# Fitting a Minibinder to an Aromatic Patch with a Charged Border

A surface that mixes aromatic rings with charged groups poses two problems at once. A binder must cover the nonpolar atoms closely enough to displace water, yet leave each nearby charge either solvated or paired. The site studied here, on a DUF7079 domain-containing protein, was of this kind: phenylalanine, leucine and tyrosine lay among lysines and beside several acidic side chains.

The target sequence was: MDDLLSPDEQIKIWAALSDAFLDTEVNYQHIAKQICDYPLPVLEHMFFTEVTPVCAANAFAVIPTVWAAFDEKWLAEEISKNLSKKRTVLGKIAGHIKLKFLRKYFAEEWQEIARAIEAERISRRP

The starting design, a minibinder of 75 residues, was: SEKLYKFLQFLLPVFHHLAFELEYERYKKENGEISQIEFKKIFKKIEPPPPKNMKEVAENALFYLSIILYNLKNQ

This is the structural model for those sequences.
């Protein structure tokens, strides 16, 4: 799925989706305007498997957020590191469990993004 | 101690998630329906800040564990 996107497109989508994890009021319409042209299944996959594992750590780990947004370079580096990790059998099981928790914990944020994307698509119809 | 630190870093999100889920259900029983997004704002007010070191990782894990234990004892 990600292999069909250019690196620049991937970074743009990652940055947009990362806004859902900021400690401020989330502007889902703004997120949607940046990414509504991409298929929802692709965006959902990127949200839960690529962005969420990196950005959710903002609540659980020492990550200095000195800006109103995640730094795009930092985000791209961390997602790439996370995707390239080799994992043991136990590490794969732990990852699966973590992903299940993250999907449940951030399900409403994803639904708000998806709803905003649908609304943006409707508003763009000629 | 490196192994302990990595273990606590793994446990902290698990304890956070469990504490959140239990407290969310308890809050809804006492106060009526609320979206998870809105409850996150309420829960955030009582949460410790993100940990800066191993000591704070352990302290935050214990905070969430105490919420878990309270809810299990009172259900």
């Amino acid at each position: 799925m990600d292999d069909l996107l250019s690196p620049d497109e991937q970074i743009k989508i990652w940055a947009a989706l990362s806004d859902a994890f900021l400690d401020t009021e989330v502007n889902y319409q703004h997120i949607a305007k940046q990414i509504c042209d991409y298929p929802l299944p692709v965006l959902e996959h990127m949200f839960f498997t690529e962005v969420t594992p990196v950005c959710a750590a903002n609540a659980f780990a020492v990550i200095p957020t000195v800006w109103a947004a995640f730094d795009e370079k930092w985000l791209a580096e961390e997602i790439s590191k996370n995707l390239s990790k080799k994992r043991t059998v136990l590490g794969k099981i732990a990852g699966h469990i973590k992903l299940k928790f993250l999907r449940k914990y951030f399900a409403e944020e994803w639904q708000e993004i998806a709803r905003a994307i649908e609304a943006e698509r409707i508003s763009r119809r000629p | 101690s490196e192994k302990l630190y990595k273990f606590l870093q793994f446990l902290l999100p698990v304890f956070h998630h469990l504490a959140f889920e239990l407290e969310y259900e308890r809050y809804k029983k006492e106060n009526g329906e609320i979206s998870q997004i809105e409850f996150k704002k309420i829960f955030k007010k009582i949460e410790p800040p993100p940990p800066k070191n191993m000591k704070e990782v352990a302290e935050n894990a214990l905070f969430y564990l105490s919420i878990i234990l309270y809810n299990l004892k009172n259900q």

All structures and changes in binding described here were predicted by computation, and none was checked by experiment.

In the starting model, the binder's first helix lay across target Phe60, Phe101 and Tyr105. Its second helix faced target Asp23, Glu25, Glu108 and Glu109, and a proline-rich loop rested against target residues 60 to 62. Each variant was built on the current lead, the best design up to that point.

## The aromatic face of helix 1 and the start of helix 2

The substitution p.His17Phe was predicted to improve binding. In helix 1, the binder's histidine had rested against target Phe101 and Lys104, whereas phenylalanine lay against Phe101 and Tyr105. In this setting, a nonpolar ring may have suited the two aromatic partners better, although binder His16 lost touch with target Tyr105, and binder Pro51 with target Phe60. The variant became the current lead.

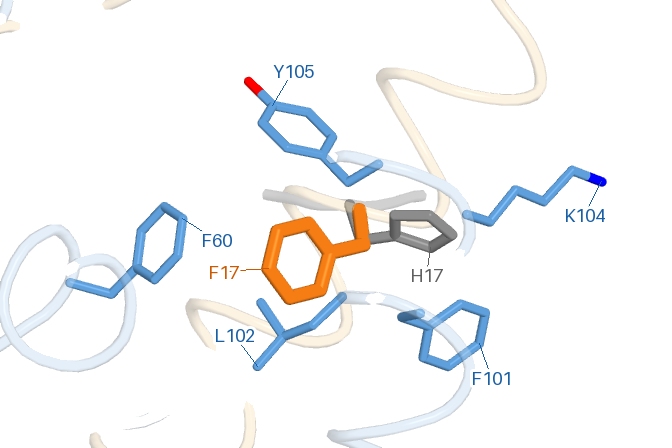
The p.His17Phe site with target Phe60, Phe101, Leu102, Lys104 and Tyr105; close-ups show the old side chain in gray, the new one in orange and target residues in blue. These views use one predicted model apiece and draw its polar contacts as dashes; the text goes by what most predictions agree on, which may be fewer bonds.

Bearing p.Ile37Arg, the binder was predicted to bind far less strongly. Its Ile37, in helix 2, had packed against target Glu108 and Glu109 and made a backbone hydrogen bond to Glu108. Arginine might seem a natural partner for these acids, but the variant could not be placed reliably on the target, so no contacts were available to explain the result. Ile37 was kept.

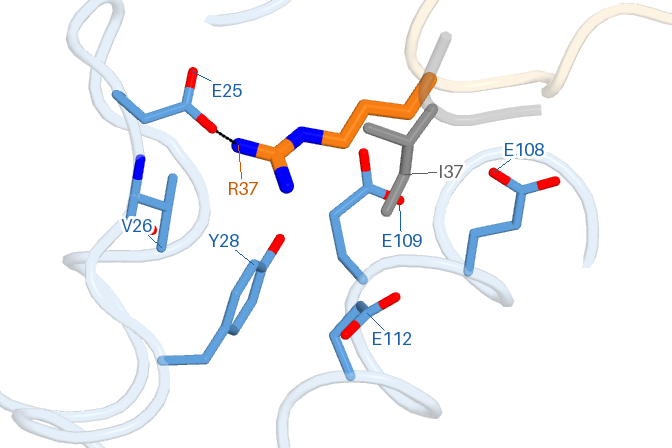
The p.Ile37Arg site near target Glu25, Tyr28, Glu108, Glu109 and Glu112.

With p.Gln36Tyr, the binder ranked below the current lead in predicted binding. Tyrosine preserved the glutamine's contacts with target Tyr105 and Glu108, including the backbone hydrogen bond to Glu108, and also reached Lys104. The contacts therefore did not explain the decline, and touching more of the target was no guarantee of improvement. Gln36 stayed in helix 2.

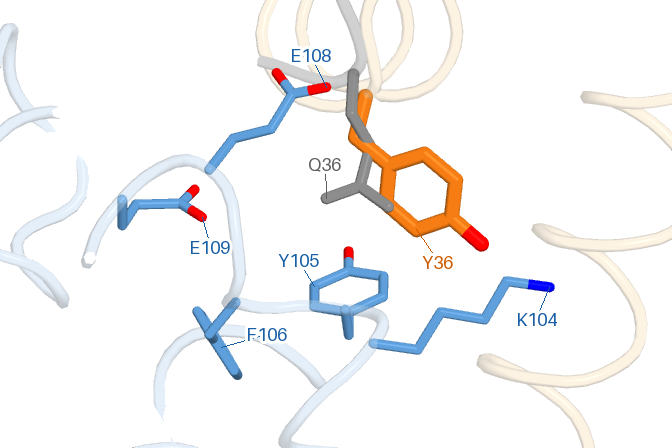
The p.Gln36Tyr site with target Lys104, Tyr105, Phe106, Glu108 and Glu109.

The pair p.Phe17His/p.Phe20His was computed to be a large impairment and was discarded. Both binder rings had lain against target Tyr105, with Phe17 also meeting target Phe101, and without them no dependable complex emerged. Because position 17 had merely reverted, this variant differed from the starting design only at position 20. That comparison suggested that the smaller, more polar histidine covered target Tyr105 poorly from there.

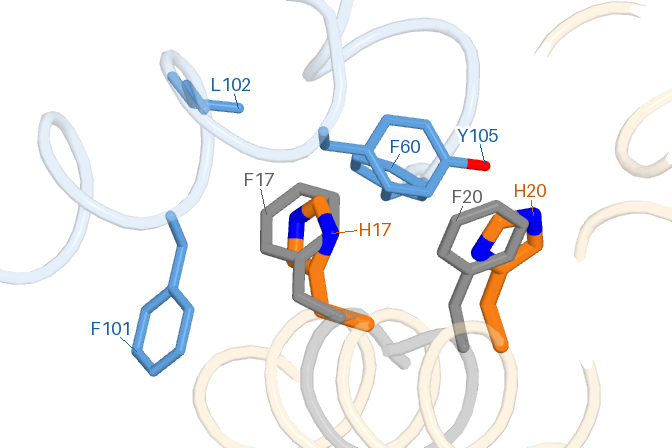
The p.Phe17His/p.Phe20His sites facing target Phe60, Phe101, Leu102 and Tyr105.

## Helix 3 and positions along the contact helices

Bearing p.Ile68Val, the binder was expected to bind with about the same strength. Neither side chain at this helix 3 position made lasting contact with the target, which probably explained why removing one methyl group mattered little. Binder Glu21 ceased to pack against target Lys104, at no evident cost. The current lead stood.

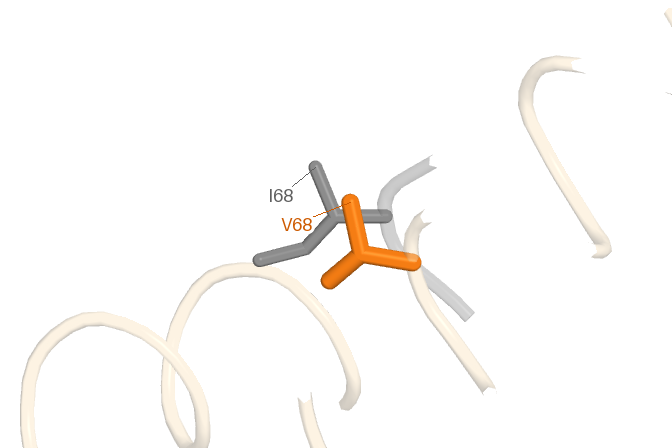
The p.Ile68Val site, with no target residue near enough to be drawn.

With p.Phe10Ser/p.Leu18Val, the binder was predicted to rank alongside the current lead. In helix 1, Phe10 had only grazed target Ala94, and Leu18 had only brushed target Phe101. The smaller replacements gave up these contacts, which apparently contributed little in this design. Elsewhere, binder Pro50 met target Ile63, while binder Glu21 lost its packing against target Lys104. Neither substitution was retained.

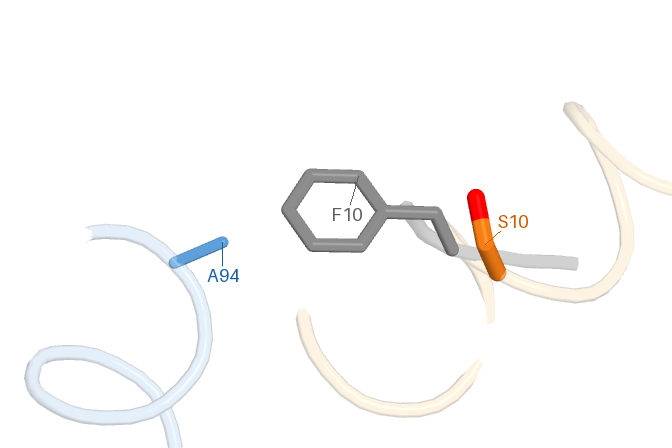
The p.Phe10Ser site beside target Ala94.

The combination p.Pro13Val/p.Lys40Leu brought a large predicted impairment and was set aside. Binder Pro13 had made only glancing contact with target Phe60. Binder Lys40 had done more, lying against target Tyr105, hydrogen bonding to its backbone and forming a salt bridge with target Glu109. The variant had no credible bound arrangement. Leucine's inability to make either polar interaction was a plausible cause, but the two substitutions were not separated.

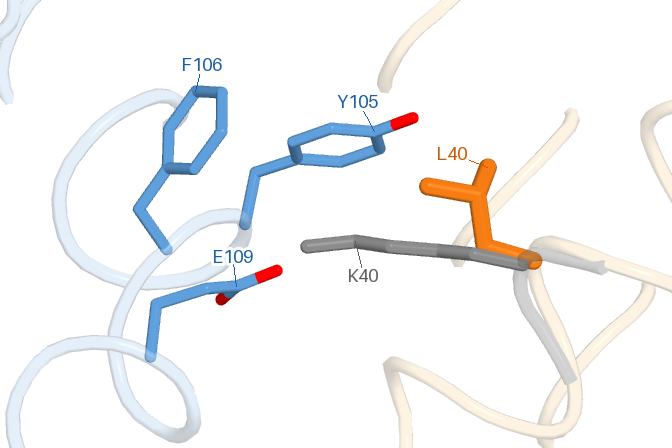
The p.Lys40Leu site, laid onto the earlier design's pose, with target Tyr105, Phe106 and Glu109.

Bearing p.Leu18Phe, the binder showed essentially unchanged affinity in the model. The larger side chain turned a marginal contact with target Phe101 into a definite one. Since neither valine nor phenylalanine had shifted the outcome, position 18 seemed to lie at a tolerant edge of the interface. Leucine was retained.

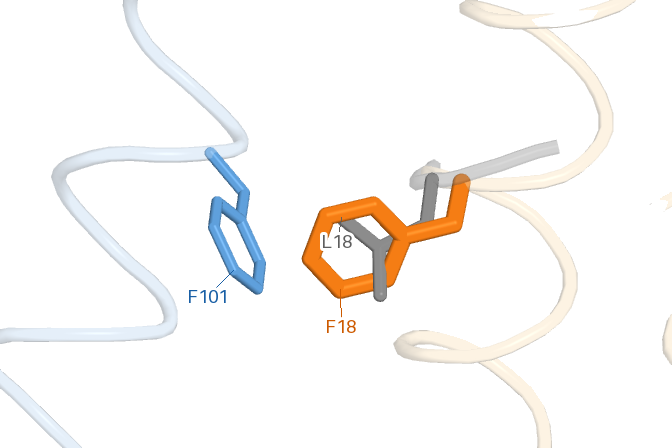
The p.Leu18Phe site beside target Phe101.

## The middle of helix 1 and the charged face of helix 2

With p.Pro13Phe/p.Phe17His, the binder ranked far above the current lead in predicted binding. Where proline had skimmed target Phe60, the new ring sat among target Phe60, Lys98, Phe101 and Leu102. Binder His17 maintained the contacts with target Phe101 and Tyr105, and binder Phe10 now reached target Ile97 and Lys98. One possible liability appeared, as binder Glu38 approached the like charge of target Glu25.

This variant differed from the starting design only by p.Pro13Phe, so its advantage over that design belonged to Phe13. The ring probably filled a nonpolar hollow, and removing proline may also have regularized the helix. The variant became the current lead, carrying Phe13 and His17 forward.

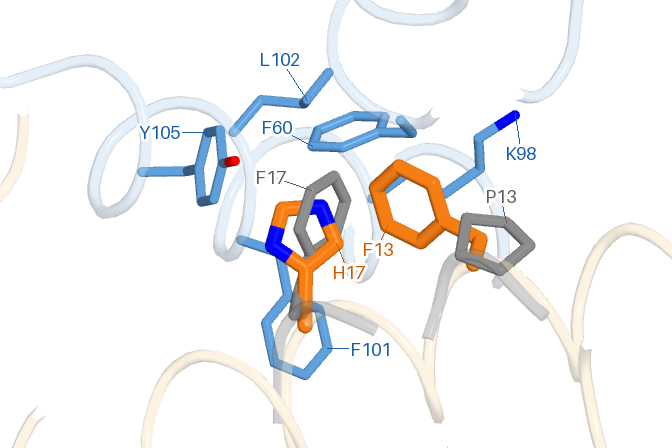
The p.Pro13Phe/p.Phe17His sites with target Phe60, Lys98, Phe101, Leu102 and Tyr105.

The pair p.Lys40Arg/p.Pro49Asp was modelled as an impairment and was not adopted. Arginine reproduced the lysine's interactions with target Tyr105 and Glu109, and loop position 49 had no stable target partner before or after. Binder Gln36 gained contact with target Tyr105, and binder Glu38 no longer lay close to target Glu25. None of this explained the decline, which could have come from the bulkier charged group or from a loosened loop.

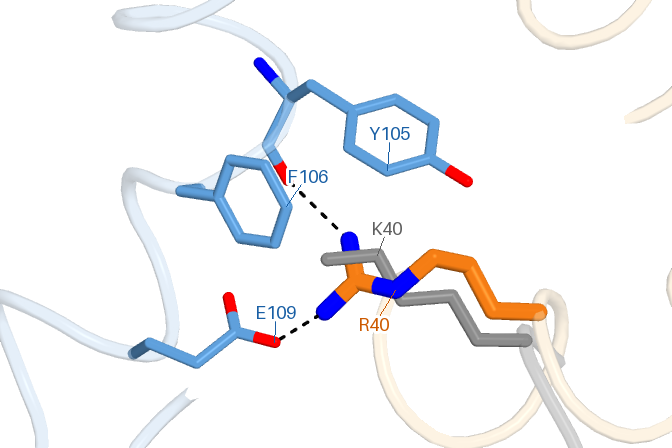
The p.Lys40Arg site with target Tyr105, Phe106 and Glu109.

Bearing p.Phe13Asp, the binder was predicted to bind much more weakly. The ring that had joined target Phe60, Lys98, Phe101 and Leu102 was gone, and no trustworthy complex was obtained. Stripping water from a carboxylate in such nonpolar surroundings was probably too costly, even with a lysine nearby. Phe13 remained.

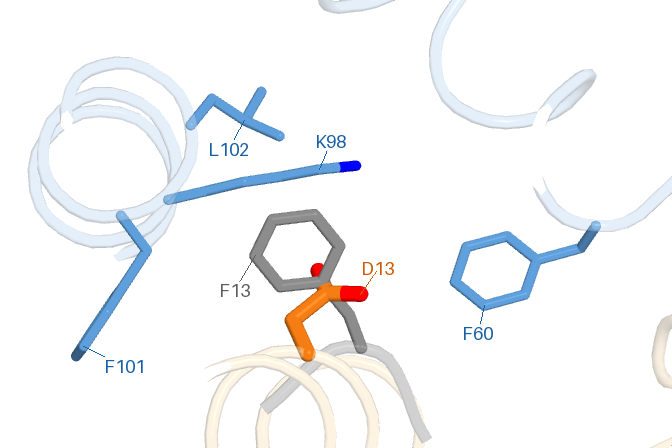
The p.Phe13Asp site among target Phe60, Lys98, Phe101 and Leu102.

With p.Lys44Leu, the binder's computed binding was about level with that of the current lead. Helix 2 lost its salt bridge to target Asp23, and leucine found no lasting partner. The bridge may have been worth little, as is common for ion pairs exposed to water, or its loss may have been offset as binder Glu38 parted from target Glu25. The substitution was not kept.

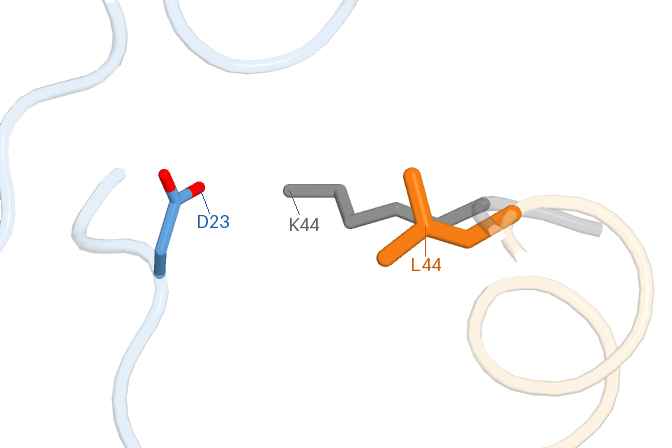
The p.Lys44Leu site opposite target Asp23.

The substitution p.Phe13Ile was a predicted impairment. Isoleucine touched target Lys98 but no longer reached Phe60, Phe101 or Leu102, and binder Leu18 also lost contact with target Phe101. The penalty was milder than with aspartate, suggesting that nonpolar character helped but that spanning the hollow took the reach and flat face of a ring. The current lead kept Phe13.

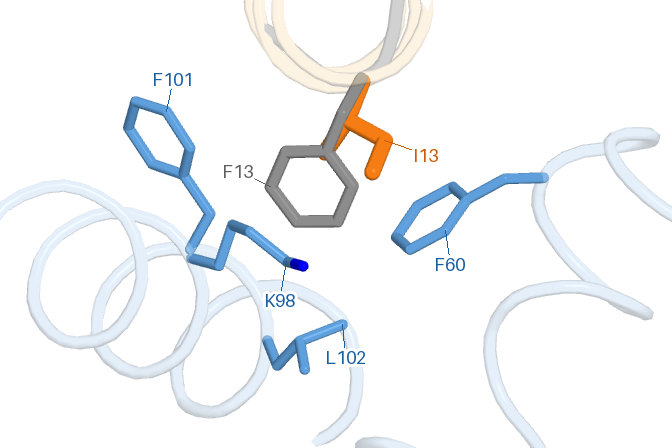
The p.Phe13Ile site among target Phe60, Lys98, Phe101 and Leu102.

Bearing p.Lys41Leu/p.Lys44Asn, the binder was expected to bind far less strongly. Its two lysines had formed salt bridges with target Glu25 and Asp23, respectively, and the variant could not be positioned with confidence. The earlier tolerance of p.Lys44Leu pointed toward Lys41, or toward a need for at least one bridge, although an effect of asparagine itself was not excluded. Both lysines stayed.

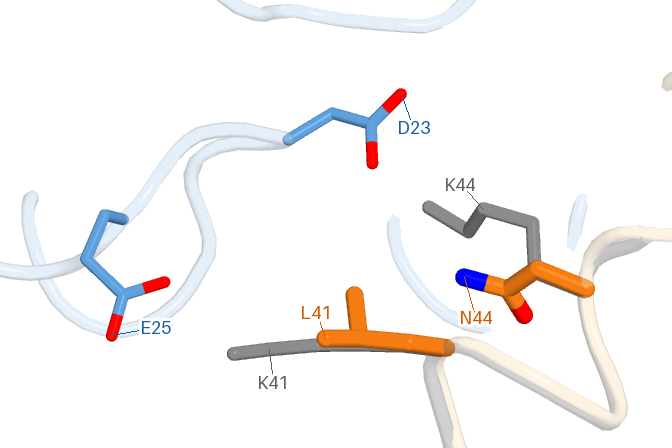
The p.Lys41Leu/p.Lys44Asn sites, laid onto the earlier design's pose, with target Asp23 and Glu25.

With p.His17Phe/p.Ile37Arg, the binder fell below the current lead in predicted binding, and the pair was rejected. Binder Phe17 added target Phe60 and Leu102 to the histidine's partners, while Arg37 preserved the isoleucine's contacts and gained a salt bridge to target Glu112. Binder Gln36 also met target Tyr105, and binder Glu38 drew away from target Glu25. These apparently favorable changes did not account for the result. Arginine was suspect because it had fared badly alone, but Phe17 was never examined separately beside Phe13.

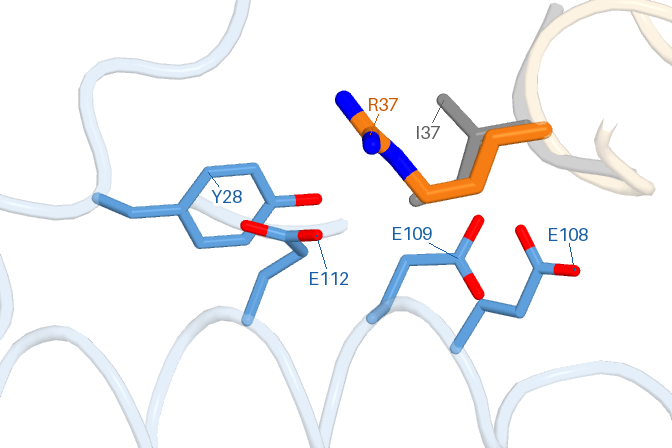
The p.Ile37Arg site with target Tyr28, Glu108, Glu109 and Glu112.

The combination p.Phe10Leu/p.Lys40Ile was computed to impair binding severely. Binder Phe10 had covered target Ala94, Ile97 and Lys98, while Lys40 had tied helix 2 to target Tyr105 and Glu109. No reliable binding mode remained. Either substitution could have contributed, since Phe10 was more engaged than when serine had replaced it. Neither was carried forward.

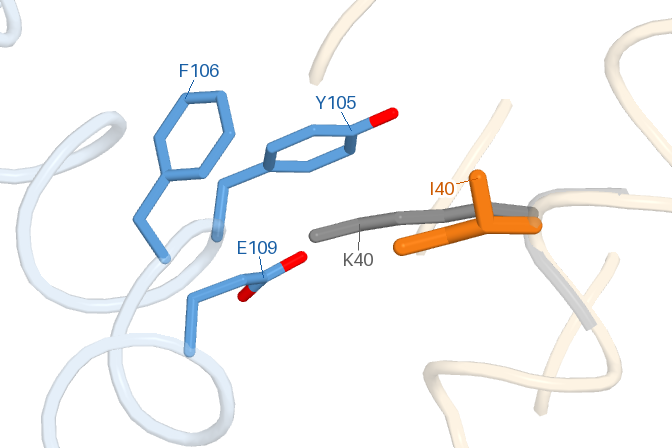
The p.Lys40Ile site, laid onto the earlier design's pose, with target Tyr105, Phe106 and Glu109.

Bearing p.Lys40Ser, the binder was predicted to hold the target far more weakly. No convincing complex was found, and this time the effect belonged to position 40 alone. Serine, though polar, presumably lacked the length to reach the backbone of target Tyr105 and the charge to pair with Glu109. The missing charge also fitted the results for the leucine and isoleucine variants. Lys40 was kept.

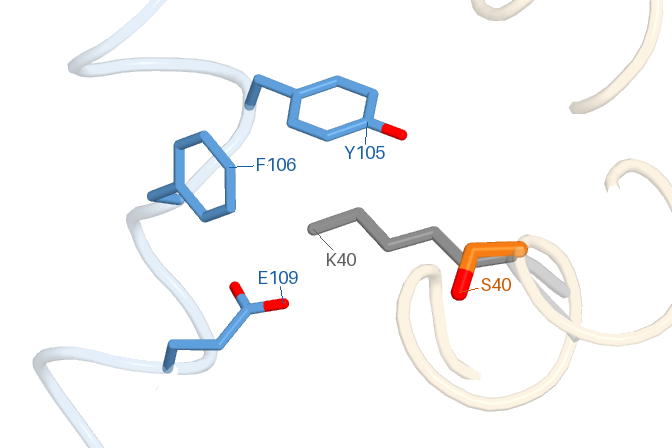
The p.Lys40Ser site, laid onto the earlier design's pose, with target Tyr105, Phe106 and Glu109.

## The proline-rich loop

With p.Pro51Thr, the binder ranked alongside the current lead in modelled binding. The loop proline had lightly touched target Ala61 and Val62, and threonine made no persistent contact. So faint an interaction apparently added little, and the current lead was unchanged.

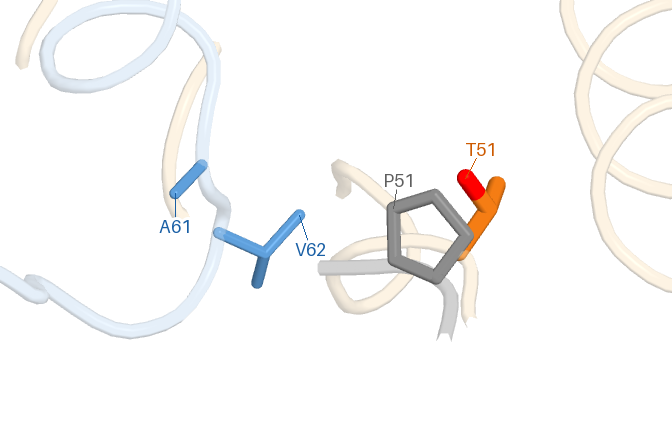
The p.Pro51Thr site beside target Ala61 and Val62.

The substitution p.Pro48Ile made no appreciable difference to predicted binding and was not retained. Neither residue at this loop position engaged the target steadily. Binder Glu21 again lost its packing against target Lys104, reinforcing the inference that this packing was dispensable.

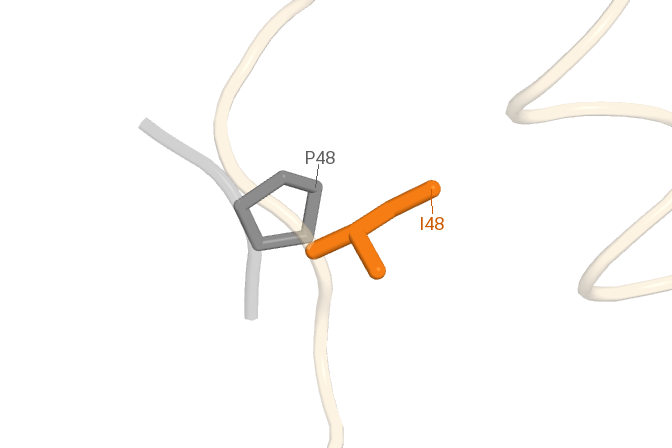
The p.Pro48Ile site, with no target residue near enough to be drawn.

## The interface as a whole

The best design overall was: SEKLYKFLQFLLFVFHHLAFELEYERYKKENGEISQIEFKKIFKKIEPPPPKNMKEVAENALFYLSIILYNLKNQ

It arose from the p.Pro13Phe/p.Phe17His variant and differed from the starting design only by p.Pro13Phe, yet it was predicted to bind far better, with a confidently modelled interface.

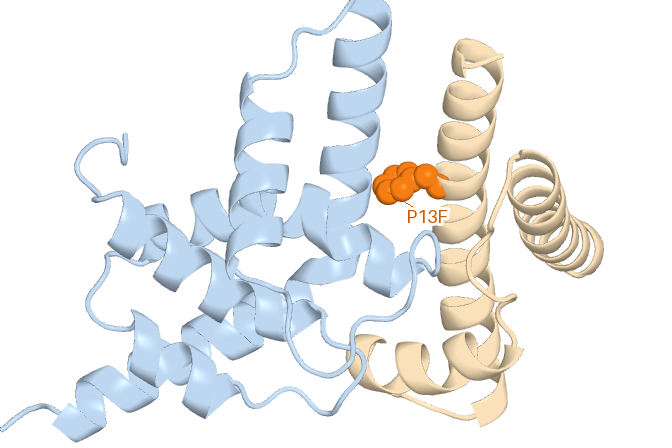
The final complex, with the target in pale blue, the binder in pale orange and the side chain introduced by p.Pro13Phe as orange spheres.

The predictions favored a binder with two anchors. One was an aromatic ring at position 13, set among target Phe60, Lys98, Phe101 and Leu102. The other was lysine at position 40, bridging the backbone of target Tyr105 and the carboxylate of Glu109. Around these, they favored keeping binder Phe20 against target Tyr105, binder Gln36 and Ile37 against target Glu108, and positive charge facing target Glu25 and Asp23, probably most usefully at position 41. Phenylalanine at position 17 helped while position 13 was proline, but histidine served in the best design.

The predictions disfavored an acidic or smaller side chain at binder position 13, loss of the long cationic side chain at 40, tyrosine at 36, arginine at 37, and replacement of both lysines at 41 and 44. Binder positions 18, 48, 51 and 68, and position 44 alone, tolerated the substitutions tried but offered no predicted gain.